# Mutating a nanobody against an HPr domain-containing protein

The target was an HPr domain-containing protein from Eubacteriales.

Target sequence: MISVKIRIDSVDKVKKFSSIITKENLNCELVEGVYILDAKSIMGIFSLDLTKPIQLNIHSDDKEILNKLQDFIVNE

Starting nanobody, numbered sequentially along the chain: EVQLVESGGGLVQPGRSLTLSCAASGFTSNIRAMGWYRQAPGKQRELVAAINSRLPDYADSVKGRFTISRDNAKNSIYLQMNSLRPEDTALYYCAAHDRKRQLLYWGQGTQVTVSS

A model of the two together, with the target as the first chain:
């Protein structure tokens, strides 16, 4: 499992992020406090506090996927 | 469960305005985000506007023309649609996301037709 922080702070960024997740058929989730959400649910993502980085858990061993998500990944 | 009731659709001429309303009822305590989707004939349903507890946001195709607003006391959202164009013709759906169940509730849709 790969865990990173991402920032997706607009509808257009959410759509772009979701498109990559779907195209790559990734099994991943977003975590906010006690809530764990499927990363493919666009409206679910928008229900999060998007002004802050969000933890993304990717259930994959392929670290190459991080390159495809690099525009969203943040340190912190 | 949550029920969504839309209203305000109709037939209007290009350049005119409409306001859509959506009221949520039932067990709404887990509803944090609500929004409007639309689906034109032969096209996929697309997100038009969304609002959570902090900020609204919009699809690029409607920015500057449409405004989403929310009345939390009434569990209602509204879509003010200005400068309507024929390409805005679609069935408009209200949607609400339940964080506990992680599913979307949908309204029945309200038709907006923009034609001369």
């Amino acid at each position: 499992m790969i865990s990173v922080k991402i920032r997706i702070d607009s509808v257009d960024k959410v759509k772009k992020f979701s498109s990559i997740i779907t195209k790559e058929n990734l099994n991943c989730e977003l975590v906010e406090g006690v809530y764990i959400l499927d990363a493919k649910s666009i409206m679910g993502i928008f229900s999060l506090d998007l002004t802050k980085p969000i933890q993304l858990n990717i259930h994959s061993d392929d670290k190459e996927i991080l390159n495809k998500l690099q525009d969203f990944i943040v340190n912190e | 469960e949550v029920q969504l009731v839309e209203s305000g659709g109709g037939l209007v001429q290009p350049g005119r305005s409409l306001t859509l309303s959506c009221a949520a009822s039932g067990f709404t305590s887990n509803i944090r985000a609500m929004g409007w989707y639309r689906q034109a004939p032969g096209k996929q349903r697309e997100l038009v506007a969304a609002i959570n507890s902090r900020l609204p946001d919009y699809a690029d195709s409607v920015k500057g023309r449409f405004t989403i607003s929310r009345d939390n006391a009434k569990n209602s959202i509204y879509l003010q649609m200005n400068s309507l164009r024929p390409e805005d013709t679609a069935l408009y759906y209200c949607a609400a996301h339940d964080r506990k169940r992680q599913l979307l509730y949908w309204g029945q849709g309200t038709q907006v037709t923009v034609s001369s």

Every structure and binding effect described here was predicted by computer, not measured.

Round 1. Arginine 99, in the binder's CDR3, was mutated to histidine. The starting design, the first template, could not be placed reliably on the target, so Arg99 had no assignable contacts. The short version for this mutation: likely no change in predicted binding. The variant's placement was also uncertain, and the template stayed as it was.

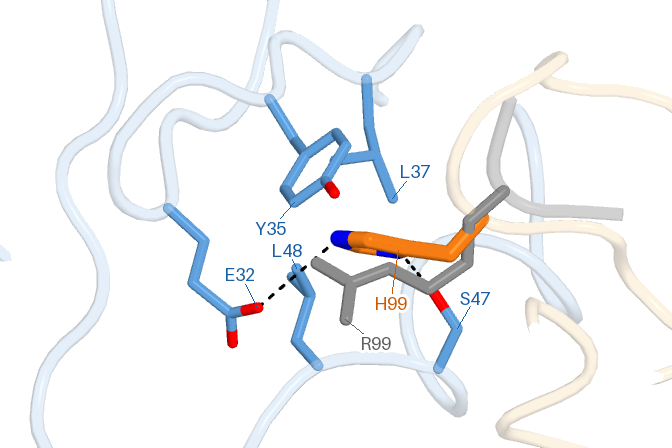
Arginine 99 to histidine near target Glu32, Tyr35, Leu37 and Ser47, with the old side chain in gray, the new one in orange and target residues in blue. These views use one predicted model apiece and draw its polar contacts as dashes; the text counts only contacts that most of the models share.

Round 2. Proline 56 in CDR2, whose contacts were likewise unknown, was mutated to threonine. When it came to this mutation, predicted binding got far better. The binder now took a defined position, although Thr56 only grazed target Val11 and Phe46. With so little direct contact, the gain probably came from freeing the loop of proline's backbone constraint. This variant became the template.

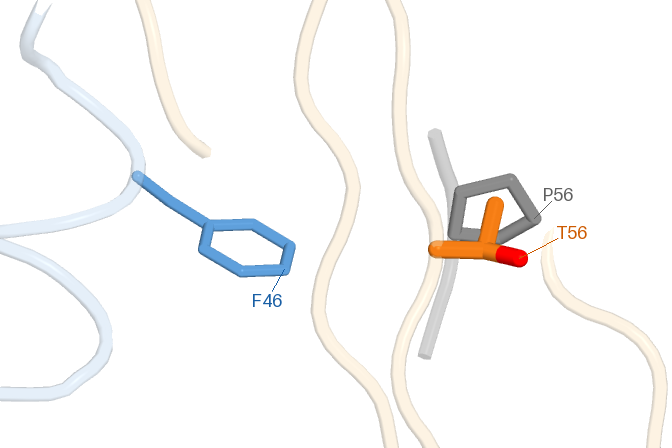
Proline 56 to threonine near target Phe46, with the old binder laid onto the new pose.

Round 3. Leucine 55 in CDR2, which rested against target Val11 and Phe46, was mutated to glycine. With glycine, the binder was predicted to rank far below the template. Gly55 made no lasting contact, and the binder shifted: its Leu47 moved from target Ile42 to Val11 and Phe46, and its Glu46 paired with target Lys15. Binder Asn52 and Arg54 lost their packing against target Phe46 and Thr51, respectively. The leucine apparently anchored the loop on a hydrophobic patch, and it was kept.

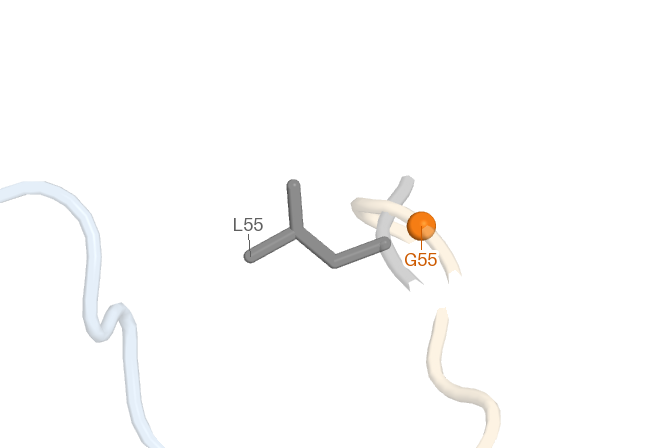
Leucine 55 to glycine, with the old binder laid onto the new pose and no target residue near enough to draw.

Round 4. Leucine 55, with the same contacts to target Val11 and Phe46, was mutated to isoleucine. The isoleucine variant lost predicted affinity and was set aside. Ile55 still lay against both residues, so the contacts alone did not explain the loss. Together with the glycine result, this suggested that the patch needed both hydrophobic bulk and leucine's particular shape.

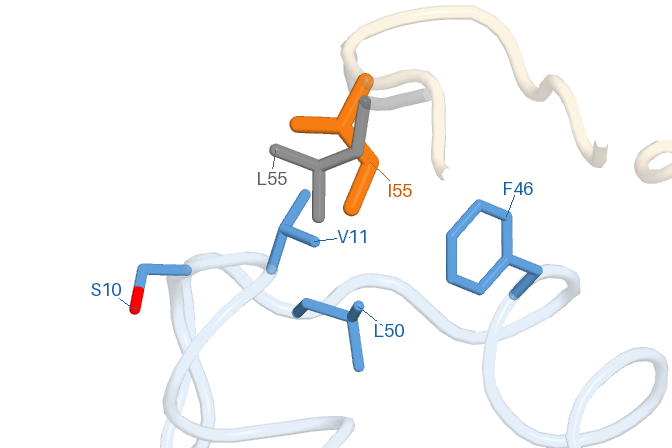
Leucine 55 to isoleucine among target Ser10, Val11, Phe46 and Leu50.

Round 5. Arginine 54 in CDR2, which leaned on target Thr51, was mutated to asparagine. Computationally, the binder carrying asparagine bound comparably to the template, which was retained. The shorter Asn54 hardly reached Thr51, suggesting that this contact contributed little.

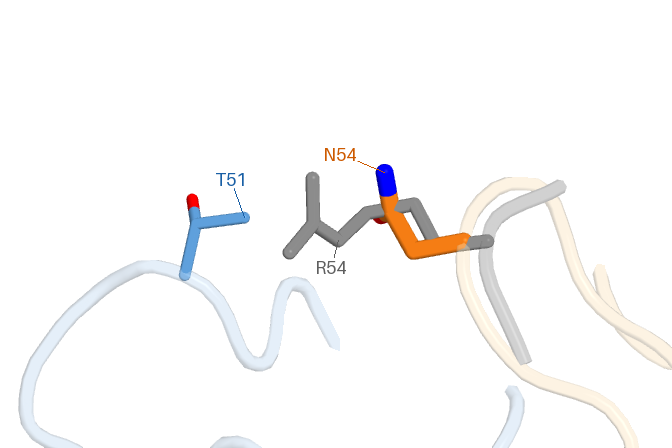
Arginine 54 to asparagine beside target Thr51.

Round 6. Threonine 56, in glancing contact with target Val11 and Phe46, was mutated to valine. The predicted verdict on this change was neutral for binding. Val56 touched the same residues just as lightly. Valine resembles threonine in shape but lacks its hydroxyl, which supported the idea that removing proline was what had mattered. Thr56 stayed.

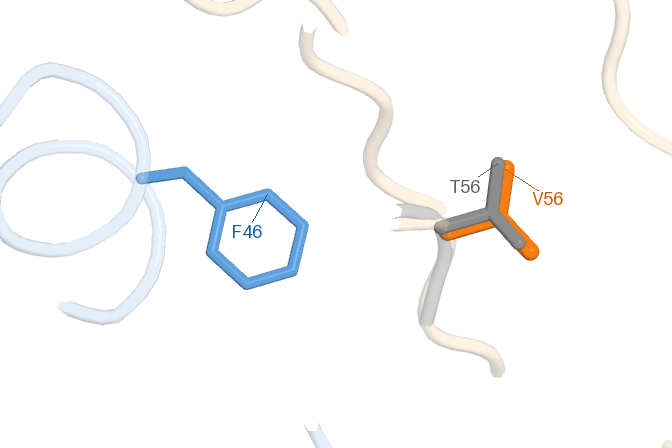
Threonine 56 to valine beside target Phe46.

Round 7. Lysine 100 in CDR3, which lay against target Tyr35, was mutated to leucine. In short, the prediction was no likely change in binding. Leu100 covered the same ring, so the lysine's charge seemed unnecessary for this contact. The template was unchanged.

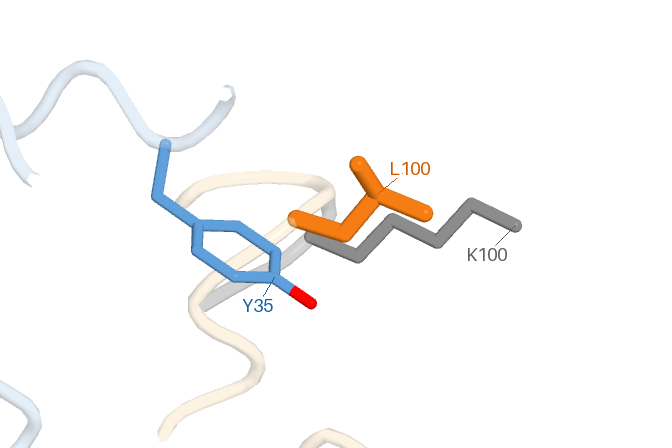
Lysine 100 to leucine beside target Tyr35.

Round 8. Asparagine 52 in CDR2 was mutated to leucine. Asn52 had packed against target Phe46 and hydrogen-bonded to its backbone. Here, modelled binding got far worse. The variant could no longer be placed with confidence and was dropped. A bulkier, nonpolar side chain may have fitted poorly so close to the target's backbone.

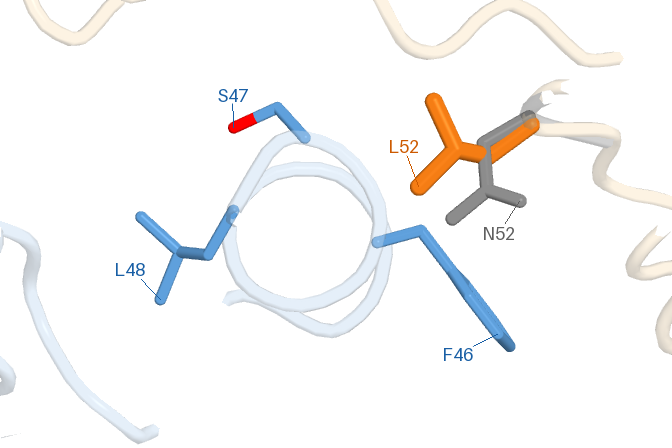
Asparagine 52 to leucine near target Phe46, Ser47 and Leu48.

Round 9. Arginine 99 was mutated to isoleucine. In the current template, Arg99 formed a salt bridge with target Glu32 and rested on Tyr35. With isoleucine, the binder was predicted to rank above the template. Ile99 gave up the salt bridge but packed against target Tyr35, Leu37 and Ser47. Binder Arg32 gained a hydrogen bond to the backbone of target Ser47, while binder Ala33 lost its packing on that serine. A compact hydrophobic side chain probably suited this surface better than a long charged one. Histidine had been tried only in a binder without a reliable placement, so it offered little comparison. The Ile99 variant became the template.

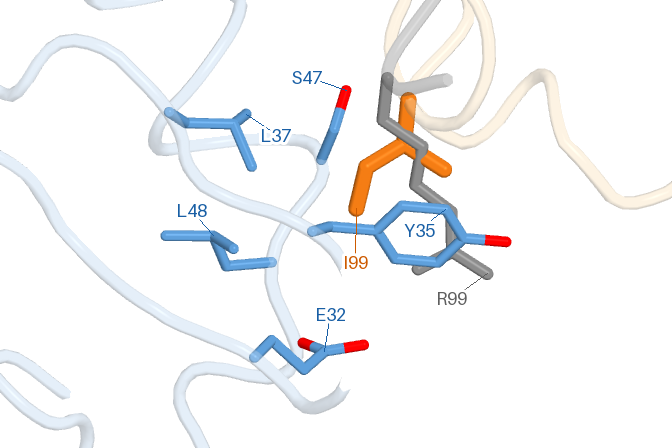
Arginine 99 to isoleucine among target Glu32, Tyr35, Leu37 and Ser47.

Round 10. Asparagine 52, which held target Phe46 through packing and a backbone hydrogen bond, was mutated to threonine. The threonine variant kept its predicted affinity. Thr52 preserved the packing without the hydrogen bond. Binder Arg54 gained a salt bridge to target Asp49, and packing on target Ser47 passed from binder His97 to Ala33. The hydrogen bond thus seemed dispensable with a small polar residue here, though the new contacts may have compensated. Asn52 stayed.

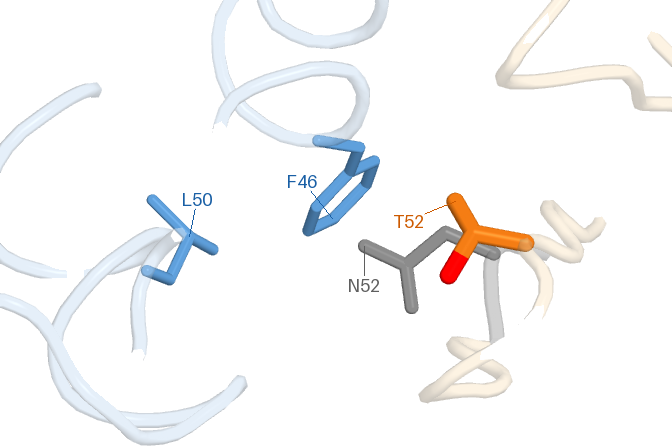
Asparagine 52 to threonine near target Phe46 and Leu50.

Round 11. Asparagine 52, still packed against and hydrogen-bonded to target Phe46, was mutated to leucine, this time in the template containing Ile99. Computationally, this binder bound very unfavorably compared with the template. Leu52 did contact Phe46, but binder Leu55 lost its packing there, and binder Arg54 came off target Thr51. The larger residue probably displaced its neighbors in the loop, and it was not kept.

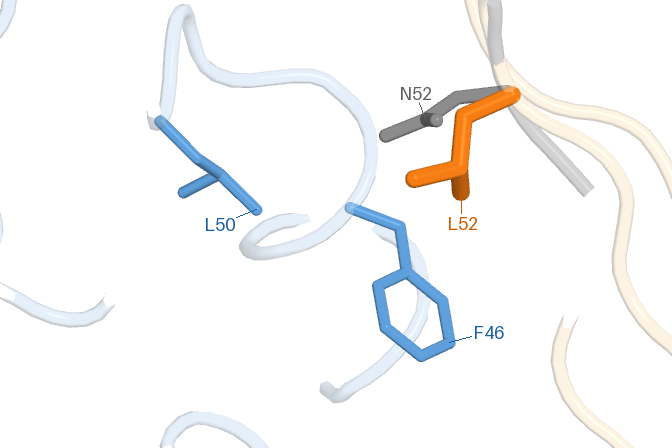
Asparagine 52 to leucine near target Phe46 and Leu50.

Round 12. Arginine 32 in the binder's CDR1 was mutated to lysine. The arginine had formed a salt bridge with target Glu32, and had both packed against target Ser47 and hydrogen-bonded to its backbone. The computed verdict was neutral for binding. Lys32 only brushed target Phe46 and Ser47, yet losing the polar contacts cost little, perhaps because water competes well for such groups. The template kept Arg32.

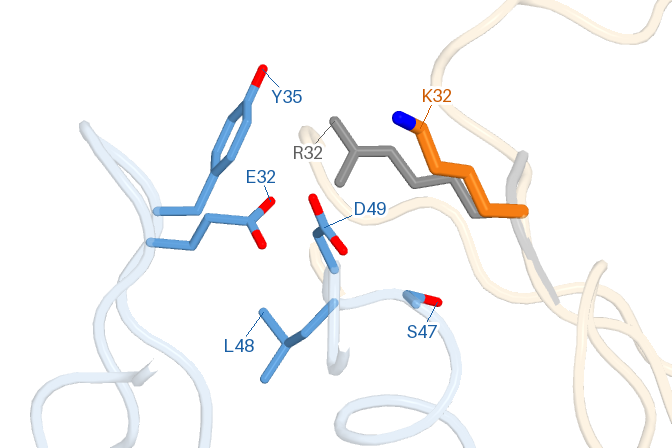
Binder arginine 32 to lysine near target Glu32, Tyr35, Ser47 and Asp49.

Round 13. Asparagine 52, the hydrogen-bonding and packing partner of target Phe46, was mutated to glutamate. The short version of the prediction: likely far worse binding. Glu52 scarcely met Phe46, binder Arg54 left target Thr51, and binder Gln102 lost its hydrogen bond to target Ile36. Since leucine had also fared badly and threonine had not, size was the likely common problem, with charge a possible added burden. The mutation was discarded.

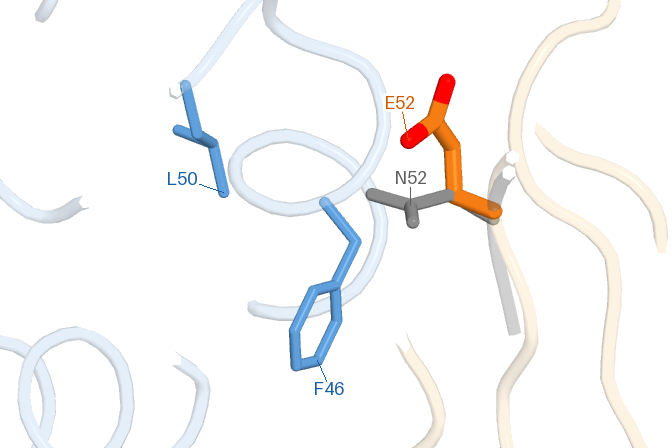
Asparagine 52 to glutamate near target Phe46 and Leu50.

Round 14. Isoleucine 51 in CDR2, which only skimmed target Phe46, was mutated to asparagine. When it came to this change, predicted binding got worse. Asn51 made equally slight contact, and binder Ala33 gained packing on target Ser47, so the contacts did not account for the decline. Isoleucine at this position usually faces into a nanobody's fold and may have supported CDR2. It was retained.

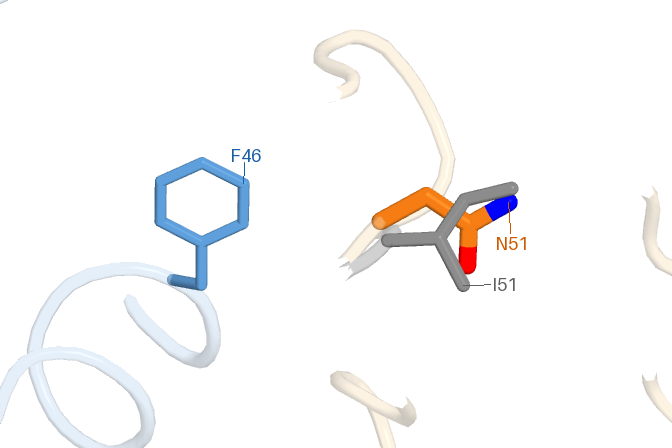
Isoleucine 51 to asparagine near target Phe46.

Round 15. Lysine 100, resting on target Tyr35, was mutated to methionine. With methionine, the binder was expected to rank alongside the template. Met100 made only faint contact with the ring. As lysine, leucine and methionine all performed alike, the position appeared permissive, and Lys100 stayed.

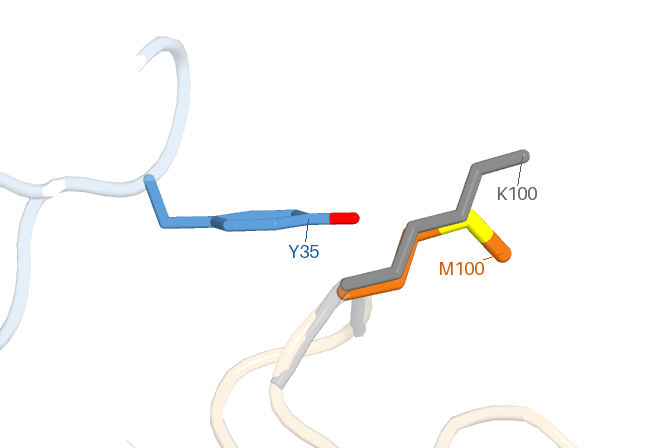
Lysine 100 to methionine beside target Tyr35.

Round 16. Leucine 104 in CDR3, which sat against target Met43, was mutated to glutamate. The glutamate variant lost affinity in the model and was set aside. Glu104 still contacted Met43 and added a hydrogen bond to target Ser41, while binder Ala33 gained packing on target Ser47. However, binder His97 and Gln102 lost their hydrogen bonds to target Ser47 and Ile36, respectively. Those losses, and a charge beside the nonpolar methionine, probably outweighed the additions.

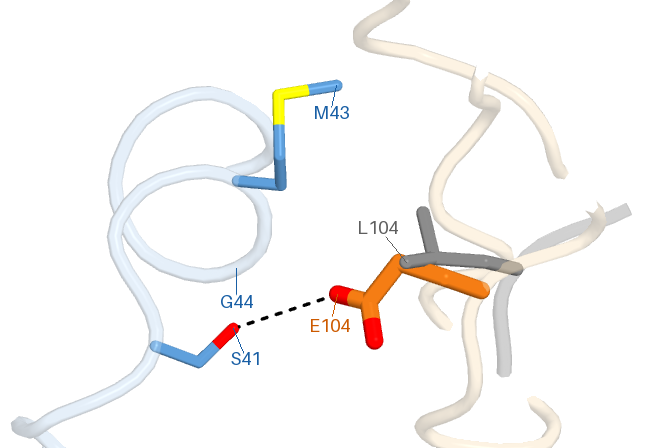
Leucine 104 to glutamate near target Ser41, Met43 and Gly44.

Round 17. Glycine 35 in the binder's CDR1, in marginal contact with target Met43, was mutated to phenylalanine. Computationally, the binder carrying phenylalanine bound unfavorably compared with the template. The new ring pressed against target Met43 and Phe46, and binder Ile99 reached target Leu48, but binder Leu47 lost its packing on target Ile42. The ring may have been too large for the space, so the glycine was kept.

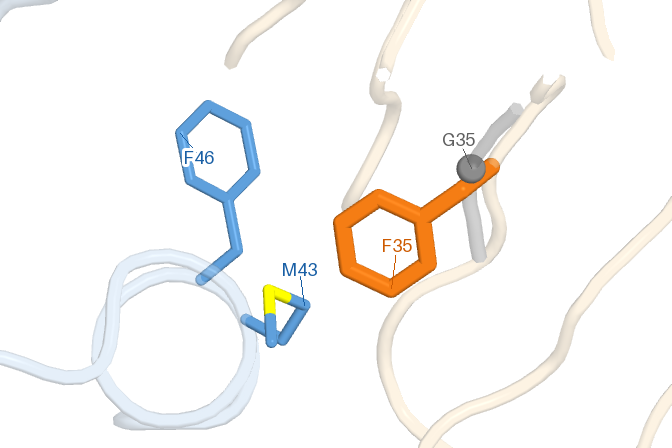
Glycine 35 to phenylalanine near target Met43 and Phe46.

Round 18. Glutamine 102 in CDR3, which hydrogen-bonded to the backbone of target Ile36, was mutated to aspartate. The predicted verdict was stabilizing for binding. Asp102 instead bonded to the backbone of target Asp38 and packed against Leu37. Binder His97 also gained contact with target Leu37, as did binder Ala33 with target Ser47. A carboxylate is a good acceptor for a backbone amide, and the shorter side chain may have let CDR3 settle closer. The mutation was carried forward.

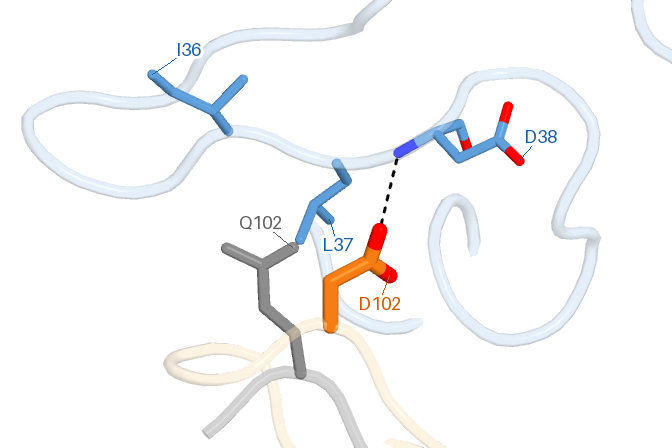
Glutamine 102 to aspartate beside target Ile36, Leu37 and Asp38.

The best design combined proline 56 to threonine, arginine 99 to isoleucine and glutamine 102 to aspartate. It was predicted to bind far better than the start, and its interface was modelled with confidence.

Final sequence: EVQLVESGGGLVQPGRSLTLSCAASGFTSNIRAMGWYRQAPGKQRELVAAINSRLTDYADSVKGRFTISRDNAKNSIYLQMNSLRPEDTALYYCAAHDIKRDLLYWGQGTQVTVSS

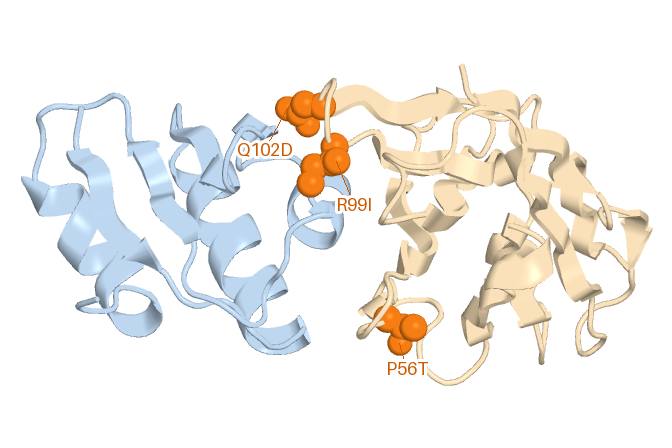
The whole final complex, with the target in pale blue, the binder in pale orange and side chains that differ from the start as orange spheres.

Overall, the predictions favored a binder that covered the target's hydrophobic surface with closely fitting side chains. Around target Val11 and Phe46, this meant leucine at binder position 55 and a small polar residue, asparagine or threonine, at 52. Isoleucine at 51 and threonine or valine at 56 probably helped by shaping CDR2. In CDR3, they favored hydrophobic Ile99 against target Tyr35 and Leu37, short Asp102 at the backbone of target Asp38, and nonpolar Leu104 against target Met43.

Other contacts in the final model went untested by mutation. Binder His97 met target Leu37, Met43, Gly44 and Ser47, and binder Ala33 and Ala50 lay against target Phe46. Framework Tyr37 and Leu47 covered target Met43 and Ile42, respectively. Binder Asp57 and Asp60 formed salt bridges with target Lys15, although binder Lys63 placed a like charge nearby.

Binder positions 32, 54 and 100 tolerated the substitutions tried. The predictions disfavored proline at 56, glycine or isoleucine at 55, larger residues at 52 or 35, and a polar or charged replacement at 51 or 104. On this target, they appeared to reward fit more than an extra contact or salt bridge.